User: The target is RNA pyrophosphohydrolase from Xanthomonas campestris pv. campestris.

Target sequence: MIDPDGFRPNVGIVLMREDGQVFWARRVRRDGWQFPQGGMNTDETPVEAMYRELREETGLLPEHVELLGATPGWLRYRLPSRAVRRNERQVCIGQKQVWFLLQFTGQESHLKLDHTDSPEFDHWRWVDFWYPVEHVVMFKRGVYARALRHLAPLAQTVAGPAAVGVMPQRALEAWLPGSSAAGHDRPRKRPRKRGGVLPVRINND

Starting minibinder: SDDELLEELVEVMIEASRTDEAFQILLQDPRLRAMFEELEEARDAAEIRAIFRRWSRRISRSQFLGLFYTASGDSEYARRVVRLIR

This is the structural model for those sequences.
């Protein structure tokens, strides 16, 4: 399900405690840590994909969280060159993501990383809201900075400004006018308008 | 007045449902959609109050803050409205 520009639709999850700390997890097959995330299935809405990925990767059910907000539109990032398979008819050059802010309202005993036969994560911990921007793998740091910068005012509204902490330099740079001084996530022409651009409802019952 | 604030909120949410990509995404959540559909059909502030009172048992203060902030872009407005309906 790669779009005409070579991007695969995906969702990301920022799972936040009342105190502003966020869920941070280690991948089973690699020592890299990341937020929960995953690709959207055919005919899923972003919200449906988000709840499915939440359950698959953390074991949490919708009753264990509260949906607080989402990023508007797609946040894009490119794969490193070594991950691009150019011998395919549909070449995937990157992912496009909607990011969600969820408040954790369950118990830590509800977190079951081994919920499936093929777990994504083997360890988890709570970290400061901005910690992931500096610690995720390099090629994701831009999209993390943009996602968290967008969600931070909402997180501050809900948890308080002290709970969210100080925005790091990388996130400040992502906020600058033109958002991507490097130009990674927007074409030079802007064909989209507010409300009409994101296929947020692929096919919802 | 408080009645005018509630009526304005519903108008802001209806506009956001047509123009705001983040708000449209939130309405993919079945509970938020169901409440929004009731609000669209409300005829006055009394009906709006009754709808929020019923849904307050299922939608938390934090979820209301998120929804109202997303619709308005204004943290203080969101807090004022949440205080009014809670």
């Amino acid at each position: 399900m790669i779009d005409p520009d070579g991007f695969r639709p995906n969702v990301g999850i920022v799972l936040m405690r009342e105190d502003g700390q966020v869920f941070w997890a280690r991948r089973v097959r690699r020592d890299g840590w990341q937020f929960p995330q995953g690709g959207m299935n055919t005919d899923e809405t972003p919200v449906e994909a988000m709840y499915r990925e939440l359950r698959e990767e953390t074991g949490l059910l919708p009753e264990h969280v509260e949906l607080l907000g989402a990023t508007p539109g797609w946040l894009r990032y490119r794969l490193p060159s070594r991950a691009v398979r150019r011998n395919e008819r549909q070449v995937c050059i990157g992912q496009k993501q909607v990011w969600f802010l969820l408040q954790f309202t369950g118990q830590e005993s509800h977190l079951k990383l081994d919920h499936t036969d093929s777990p994504e994560f083997d360890h988890w911990r709570w970290v400061d809201f901005w910690y992931p921007v500096e610690h995720v793998v390099m090629f994701k740091r831009g999209v993390y900075a943009r996602a968290l910068r967008h969600l931070a005012p909402l997180a501050q509204t809900v948890a308080g400004p002290a709970a969210v902490g100080v925005m790091p330099q990388r996130a400040l740079e992502a906020w600058l006018p033109g958002s991507s001084a490097a130009g990674h996530d927007r074409p030079r022409k802007r064909p989209r308008k507010r409300g009409g651009v994101l296929p947020v409802r692929i096919n919802n019952d | 007045s408080d009645d005018e604030l509630l009526e304005e909120l519903v108008e802001v949410m209806i506009e956001a449902s047509r123009t705001d990509e983040a708000f449209q995404i939130l309405l993919q959540d079945p509970r938020l959609r169901a409440m929004f559909e009731e609000l669209e059909e409300a005829r006055d502030a009394a009906e709006i109050r009754a709808i929020f009172r019923r849904w307050s048992r299922r939608i938390s203060r934090s979820q209301f803050l998120g929804l109202f902030y997303t619709a308005s872009g204004d943290s203080e407005y969101a807090r004022r409205v949440v205080r009014l309906i809670r």

All structures and binding changes come from a model's prediction of each variant's interface, not from measurement. What does I25D do in the first trial?

Expert: It is predicted to be very harmful. Ile25, in the binder's second helix, rests against the target's Ala70, Val98 and Phe100, and with aspartate there the binder cannot be placed reliably. Burying a charge on this nonpolar patch is probably costly. The starting design remains the incumbent.

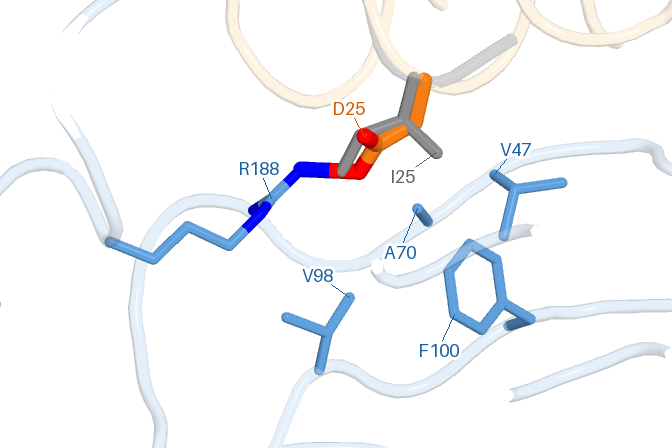
I25D near target Ala70, Val98 and Phe100, with the old binder overlaid on the new pose, the old side chain gray, the new one orange and target residues blue. Dashes in these pictures mark polar contacts in a single prediction; some don't hold up in repeat predictions, and the text doesn't count them.

User: What about G66I/R79N?

Expert: The modelled interaction gets much weaker. Binder Gly66 in helix 5 grazes target Leu68 and Leu154, while Arg79 in helix 6 grazes target Gln156 and Thr157. The variant has no dependable pose. Isoleucine may not fit where glycine does, but the two mutations are not separated.

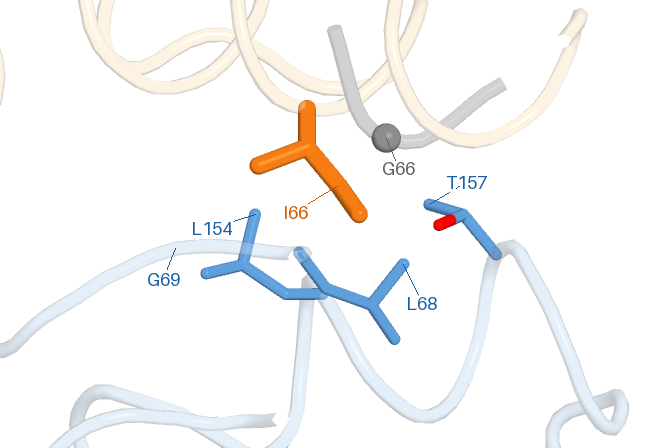
G66I beside target Leu68, Gly69, Leu154 and Thr157.

User: How does Q28L fare?

Expert: It is predicted to be harmless but no help, so the incumbent stays. Binder Gln28 in helix 2 touches target Thr45 and hydrogen-bonds to the backbone of Val47 and Val200. Leucine instead lies against target Thr45, Pro46, Val47 and Asn203, so packing may make up for the lost bonds.

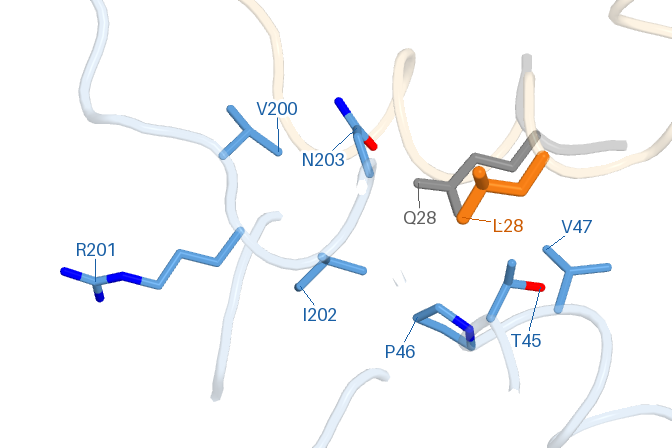
Q28L with target Thr45, Pro46, Val47, Val200 and Asn203.

User: And D20N?

Expert: Predicted binding is essentially unchanged, and the mutation is not kept. Neither residue at this binder loop position makes a lasting target contact, which may be why the charge matters little.

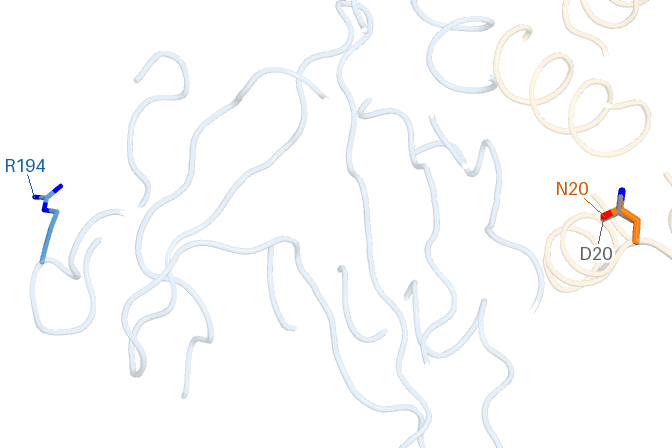
D20N with target Arg194.

User: What happens with A22Y/I25Y/R33W?

Expert: This variant is predicted to bind far more weakly. In the incumbent, Ala22 in helix 2 meets target Pro72, Ile25 covers the nonpolar patch, and Arg33 in helix 3 has no stable partner. With all three mutated, the binder's placement becomes uncertain. Crowding is plausible, but no single mutation can be blamed.

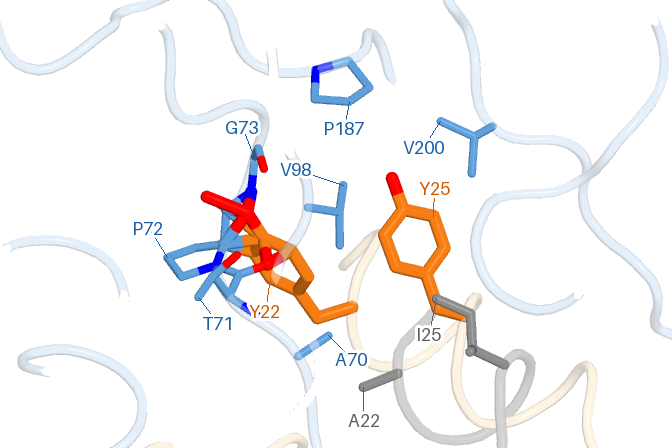
A22Y and I25Y near target Ala70, Pro72, Gly73 and Val98.

User: What does S60R do?

Expert: It is predicted to be harmful. Ser60, in a binder loop, hydrogen-bonds to target Glu66. Arginine forms a salt bridge with that glutamate and reaches target Thr105, but binder Glu21 and Ser75 lose their hydrogen bonds to the target. Accommodating the long side chain may cost more than the charge pair returns.

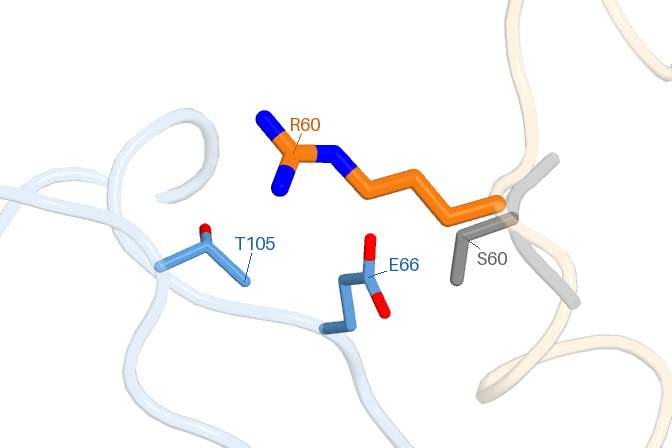
S60R with target Glu66 and Thr105.

User: How about I25F?

Expert: The modelled interaction gets stronger, and this becomes the incumbent. Phenylalanine keeps isoleucine's contacts with target Ala70 and Val98, gives up Phe100, and adds Pro46 and Gly73 as the binder shifts. The broad ring seems to suit this nonpolar surface, even though binder Ser75 loses its hydrogen bond to target Thr157.

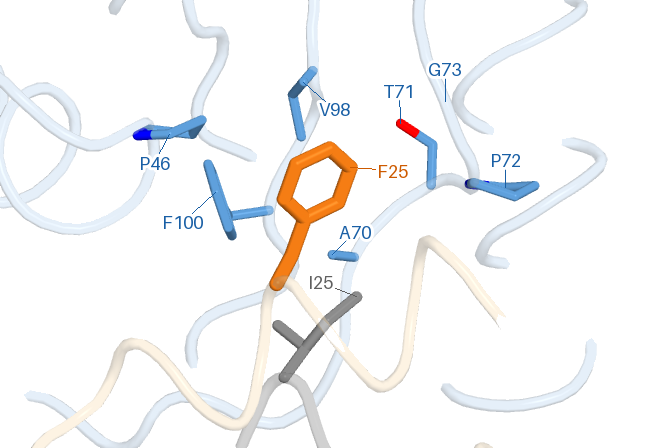
I25F among target Pro46, Ala70, Gly73, Val98 and Phe100.

User: What does R79H/R86E do on top of that?

Expert: The pair is predicted to be slightly helpful, and both are carried forward. Where binder Arg79 only brushes target Thr157, histidine sits against it and hydrogen-bonds to its backbone. Binder Ser75 also regains its bond to that threonine. Position 86, at the binder's end, has no lasting contact either way, so His79 is the likelier contributor, though it is not tested alone.

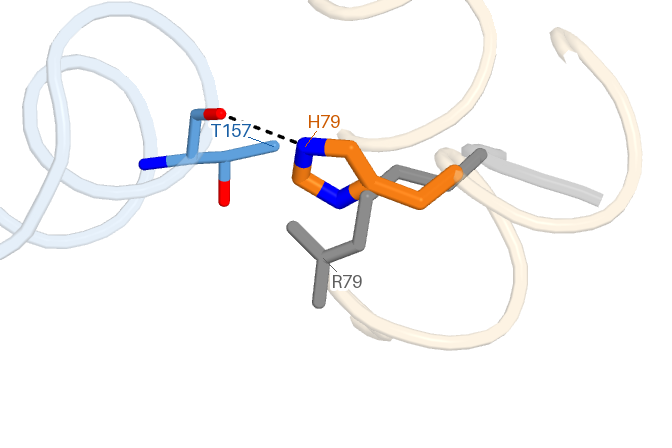
R79H beside target Thr157.

User: And E8W/S75K?

Expert: Predicted binding is much weaker. Binder Glu8 in helix 1 hardly reaches target Lys193, whereas tryptophan engages Pro191, Arg192 and Leu198 in the target's tail, and the pose moves. In binder helix 6, Lys75 still touches target Thr157 but lacks serine's hydrogen bond. Contacts with a probably flexible tail may be a poor exchange for that bond.

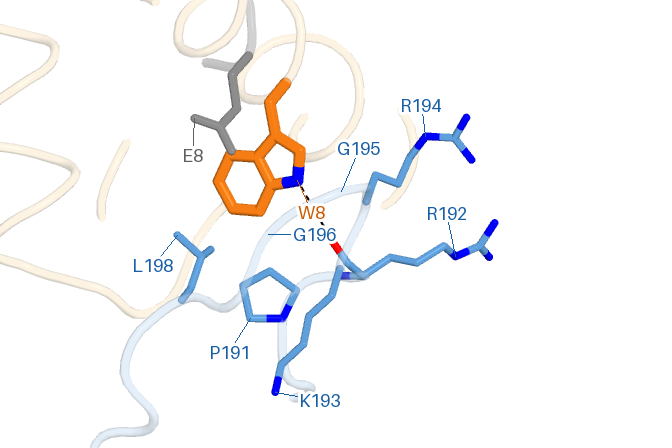
E8W with target Pro191, Arg192, Lys193 and Leu198.

User: What comes of A22S/D29E/Y69F?

Expert: This design is predicted to bind more tightly and becomes the incumbent. In a shifted pose, binder Ser22 trades alanine's contact with target Pro72 for a hydrogen bond to the Ala70 backbone. The longer Glu29, in a binder loop, retains aspartate's bond to target Tyr51 and contact with Leu67, and now also leans on Tyr51. Phe69 in binder helix 5 adds target Thr157 to tyrosine's partners, Pro153 and Leu154. Any of the three could contribute.

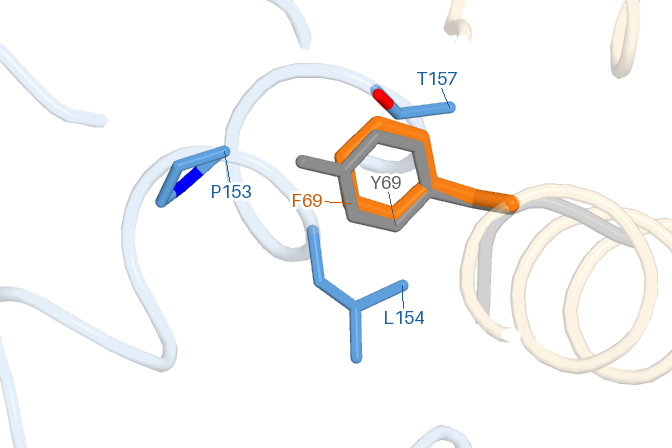
Y69F against target Pro153, Leu154 and Thr157.

User: How does F25Y/Q28S/H79S compare?

Expert: It is predicted to be about neutral, so the incumbent stands. Binder Tyr25 stays on target Pro46, Ala70 and Val98, exchanging Gly73 for Val47 and Phe100. Binder Ser28 and Ser79 lose the backbone hydrogen bonds to target Val47 and Thr157. Either those bonds matter little, or the tyrosine and new contacts with the target's tail compensate.

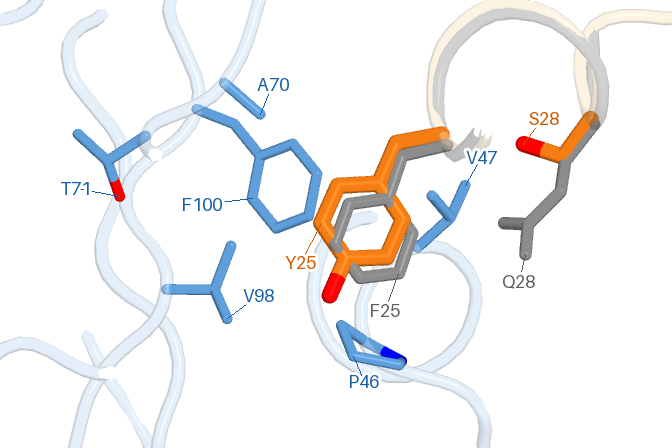
F25Y and Q28S near target Pro46, Val47, Ala70, Val98 and Phe100, with the old binder overlaid on the new pose.

User: And F25H/Q28S/F69L?

Expert: The modelled interaction becomes far weaker. Binder His25 hydrogen-bonds to the backbone of target Gly73 but loses Pro46, binder Ser28 only skims target Thr45 and Val47, and binder Leu69 no longer reaches target Pro153. Since Q28S also appears in the previous, neutral trial, losing the two large rings is the more plausible cause.

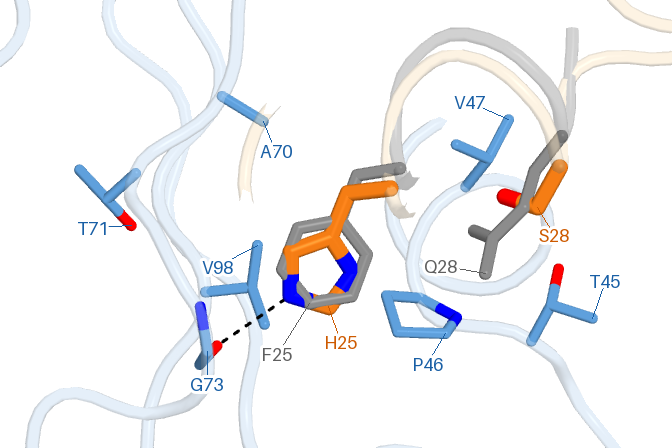
F25H and Q28S with target Pro46, Val47, Ala70, Gly73 and Val98.

User: What about E21Q/Q63W/F69I?

Expert: Together they are predicted to be very harmful. The incumbent's Glu21 in helix 2 lies on target Pro72 and Gly73, bonding to the latter's backbone. Its Gln63 in helix 5 meets target Glu66, and its Phe69 covers the target helix around Leu154. The variant has no trustworthy pose, so contacts cannot show which mutation is responsible.

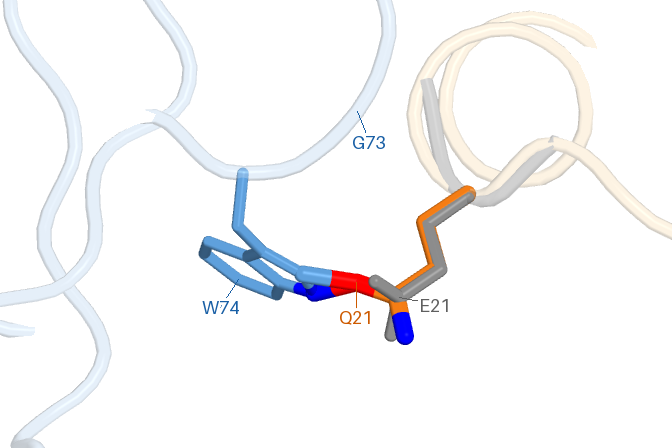
E21Q near target Gly73 and Trp74, with the old binder overlaid on the new pose.

User: What does the reversal F69Y do alone?

Expert: The variant is predicted to bind slightly more weakly. Tyrosine holds on to target Pro153 and Leu154 but loses Thr157. Its hydroxyl may fit this largely nonpolar spot less well, which suggests that Y69F supplies part of the earlier triple mutation's gain.

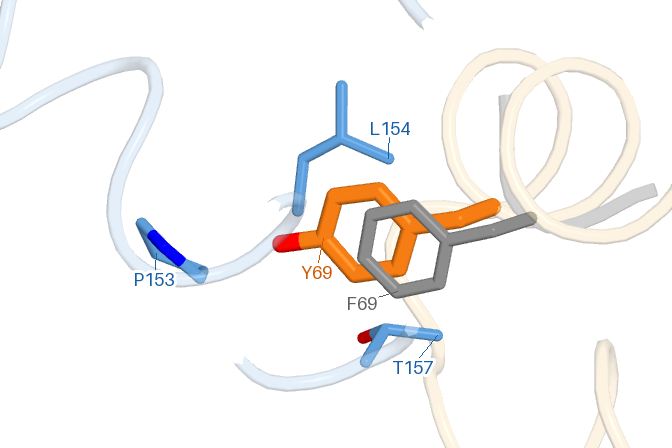
F69Y with target Pro153, Leu154 and Thr157.

User: How does S75N fare?

Expert: The modelled interaction weakens. Like serine, asparagine touches and hydrogen-bonds to target Thr157, so the local contacts do not explain the result. Binder Glu21 does lose its bond to target Gly73, hinting that the larger residue disturbs the fit elsewhere.

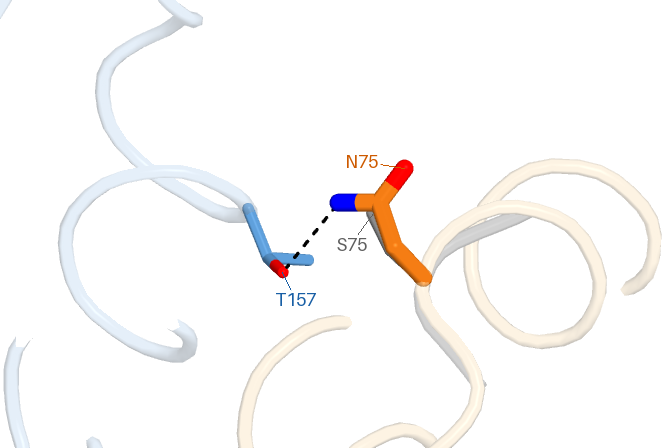
S75N beside target Thr157, with the old binder overlaid on the new pose.

User: What happens with S62R/S75P?

Expert: A large loss of binding is predicted. Binder Ser62 in helix 5 hydrogen-bonds to target Gln103, and arginine replaces that bond with packing and salt bridges to target Glu18 and Glu66. Binder Pro75 touches target Thr157 without serine's hydrogen bond and may distort helix 6. Either mutation could be responsible.

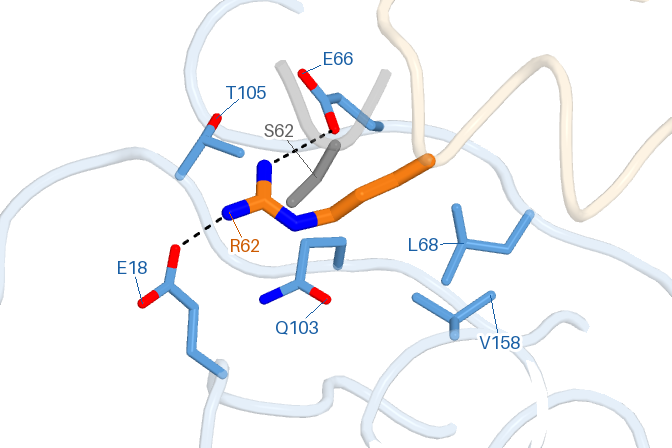
S62R among target Glu18, Glu66, Gln103 and Val158.

User: And Q28H/F69H/S75K?

Expert: This combination is predicted to bind much more weakly. Binder His28 gives up the backbone bond to target Val47 for a bond to Asn203 in the tail. Binder His69 keeps phenylalanine's partners and hydrogen-bonds to target Thr157, while binder Lys75 loses serine's bond there. Both trials containing S75K do poorly, which makes it a suspect, though a more polar ring at 69 may also hurt.

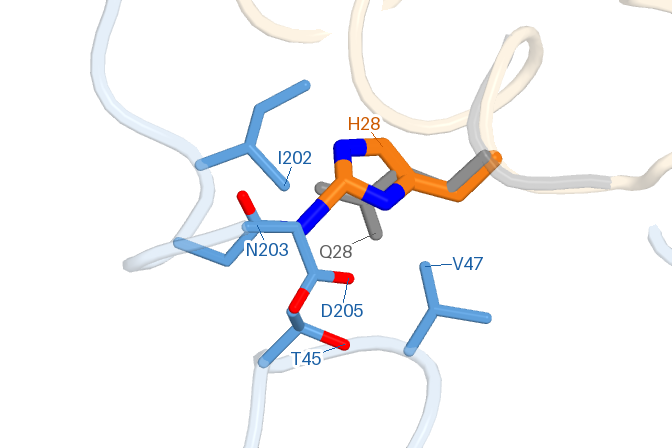
Q28H near target Thr45, Val47, Ile202 and Asn203, with the old binder overlaid on the new pose.

User: What does S60Y do?

Expert: It is predicted to be strongly harmful. Tyrosine lies against target Glu66 and Thr105 without serine's hydrogen bond, and binder Glu21, Glu29 and Ser62 lose their bonds to target Gly73, Tyr51 and Gln103, respectively. Taken with S60R, this suggests that bulk here unsettles the wider interface.

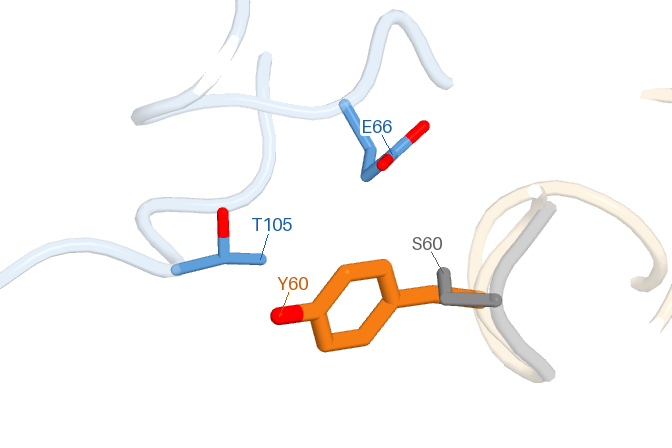
S60Y with target Glu66 and Thr105.

User: What about F69L by itself?

Expert: The modelled interaction gets weaker. Leucine retains target Leu154 and Thr157 but misses Pro153, which both phenylalanine and tyrosine reach. Being nonpolar is apparently not enough without the ring's span. The loss is smaller than with F25H/Q28S/F69L, so the other mutations probably add to the damage there.

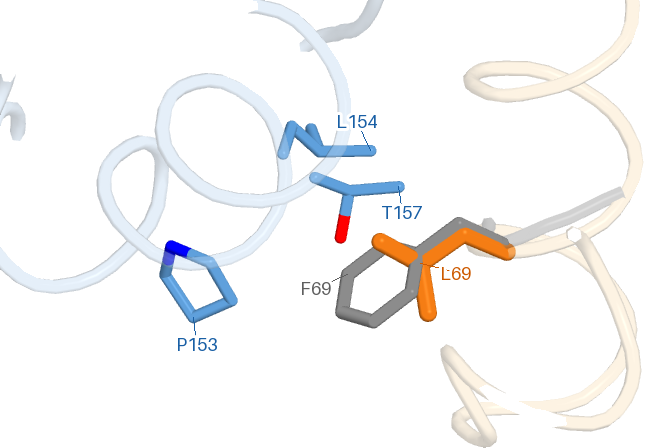
F69L beside target Pro153, Leu154 and Thr157.

User: Which design is best overall?

Expert: It is the incumbent carrying A22S/I25F/D29E/Y69F/R79H/R86E. It is predicted to bind far more tightly than the starting design, and its interface is modelled with confidence.

Final sequence: SDDELLEELVEVMIEASRTDESFQFLLQEPRLRAMFEELEEARDAAEIRAIFRRWSRRISRSQFLGLFFTASGDSEYAHRVVRLIE

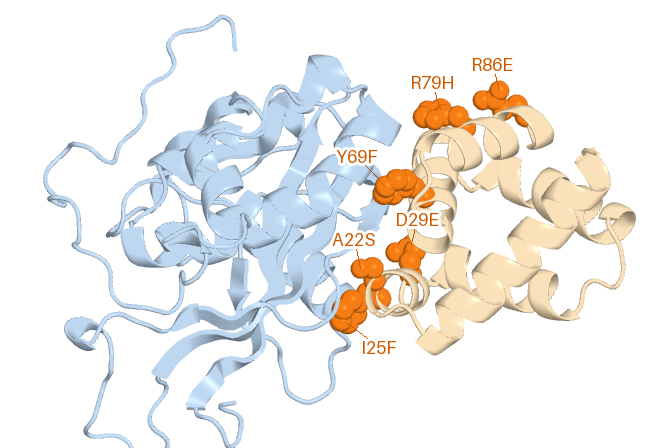
The whole final complex, with the target pale blue, the binder pale orange and side chains that differ from the start as orange spheres.

User: What does this target want from a binder?

Expert: The predictions favor two aromatic anchors. Binder position 25 covers target Pro46, Ala70, Gly73 and Val98, where phenylalanine beats isoleucine and tyrosine is tolerated in one combination. Binder position 69 covers target Pro153, Leu154 and Thr157, where phenylalanine is slightly ahead of tyrosine and plainly ahead of leucine.

Around these, they favor small hydrogen-bonding side chains: binder Ser60 facing target Glu66, and binder Ser75 facing target Thr157. The binder's Ser22, Glu29 and His79 also make hydrogen bonds, to target Ala70, Tyr51 and Thr157, although their individual value is not isolated. Binder positions 20 and 28 look more forgiving.

The predictions argue against aspartate at binder position 25, giving up the large ring at 69, and bigger side chains at 60 or 75. Extra salt bridges and contacts with the target's tail bring no predicted gain in these trials, so they are a poor reason to disturb the two anchors or the hydrogen bonds around them.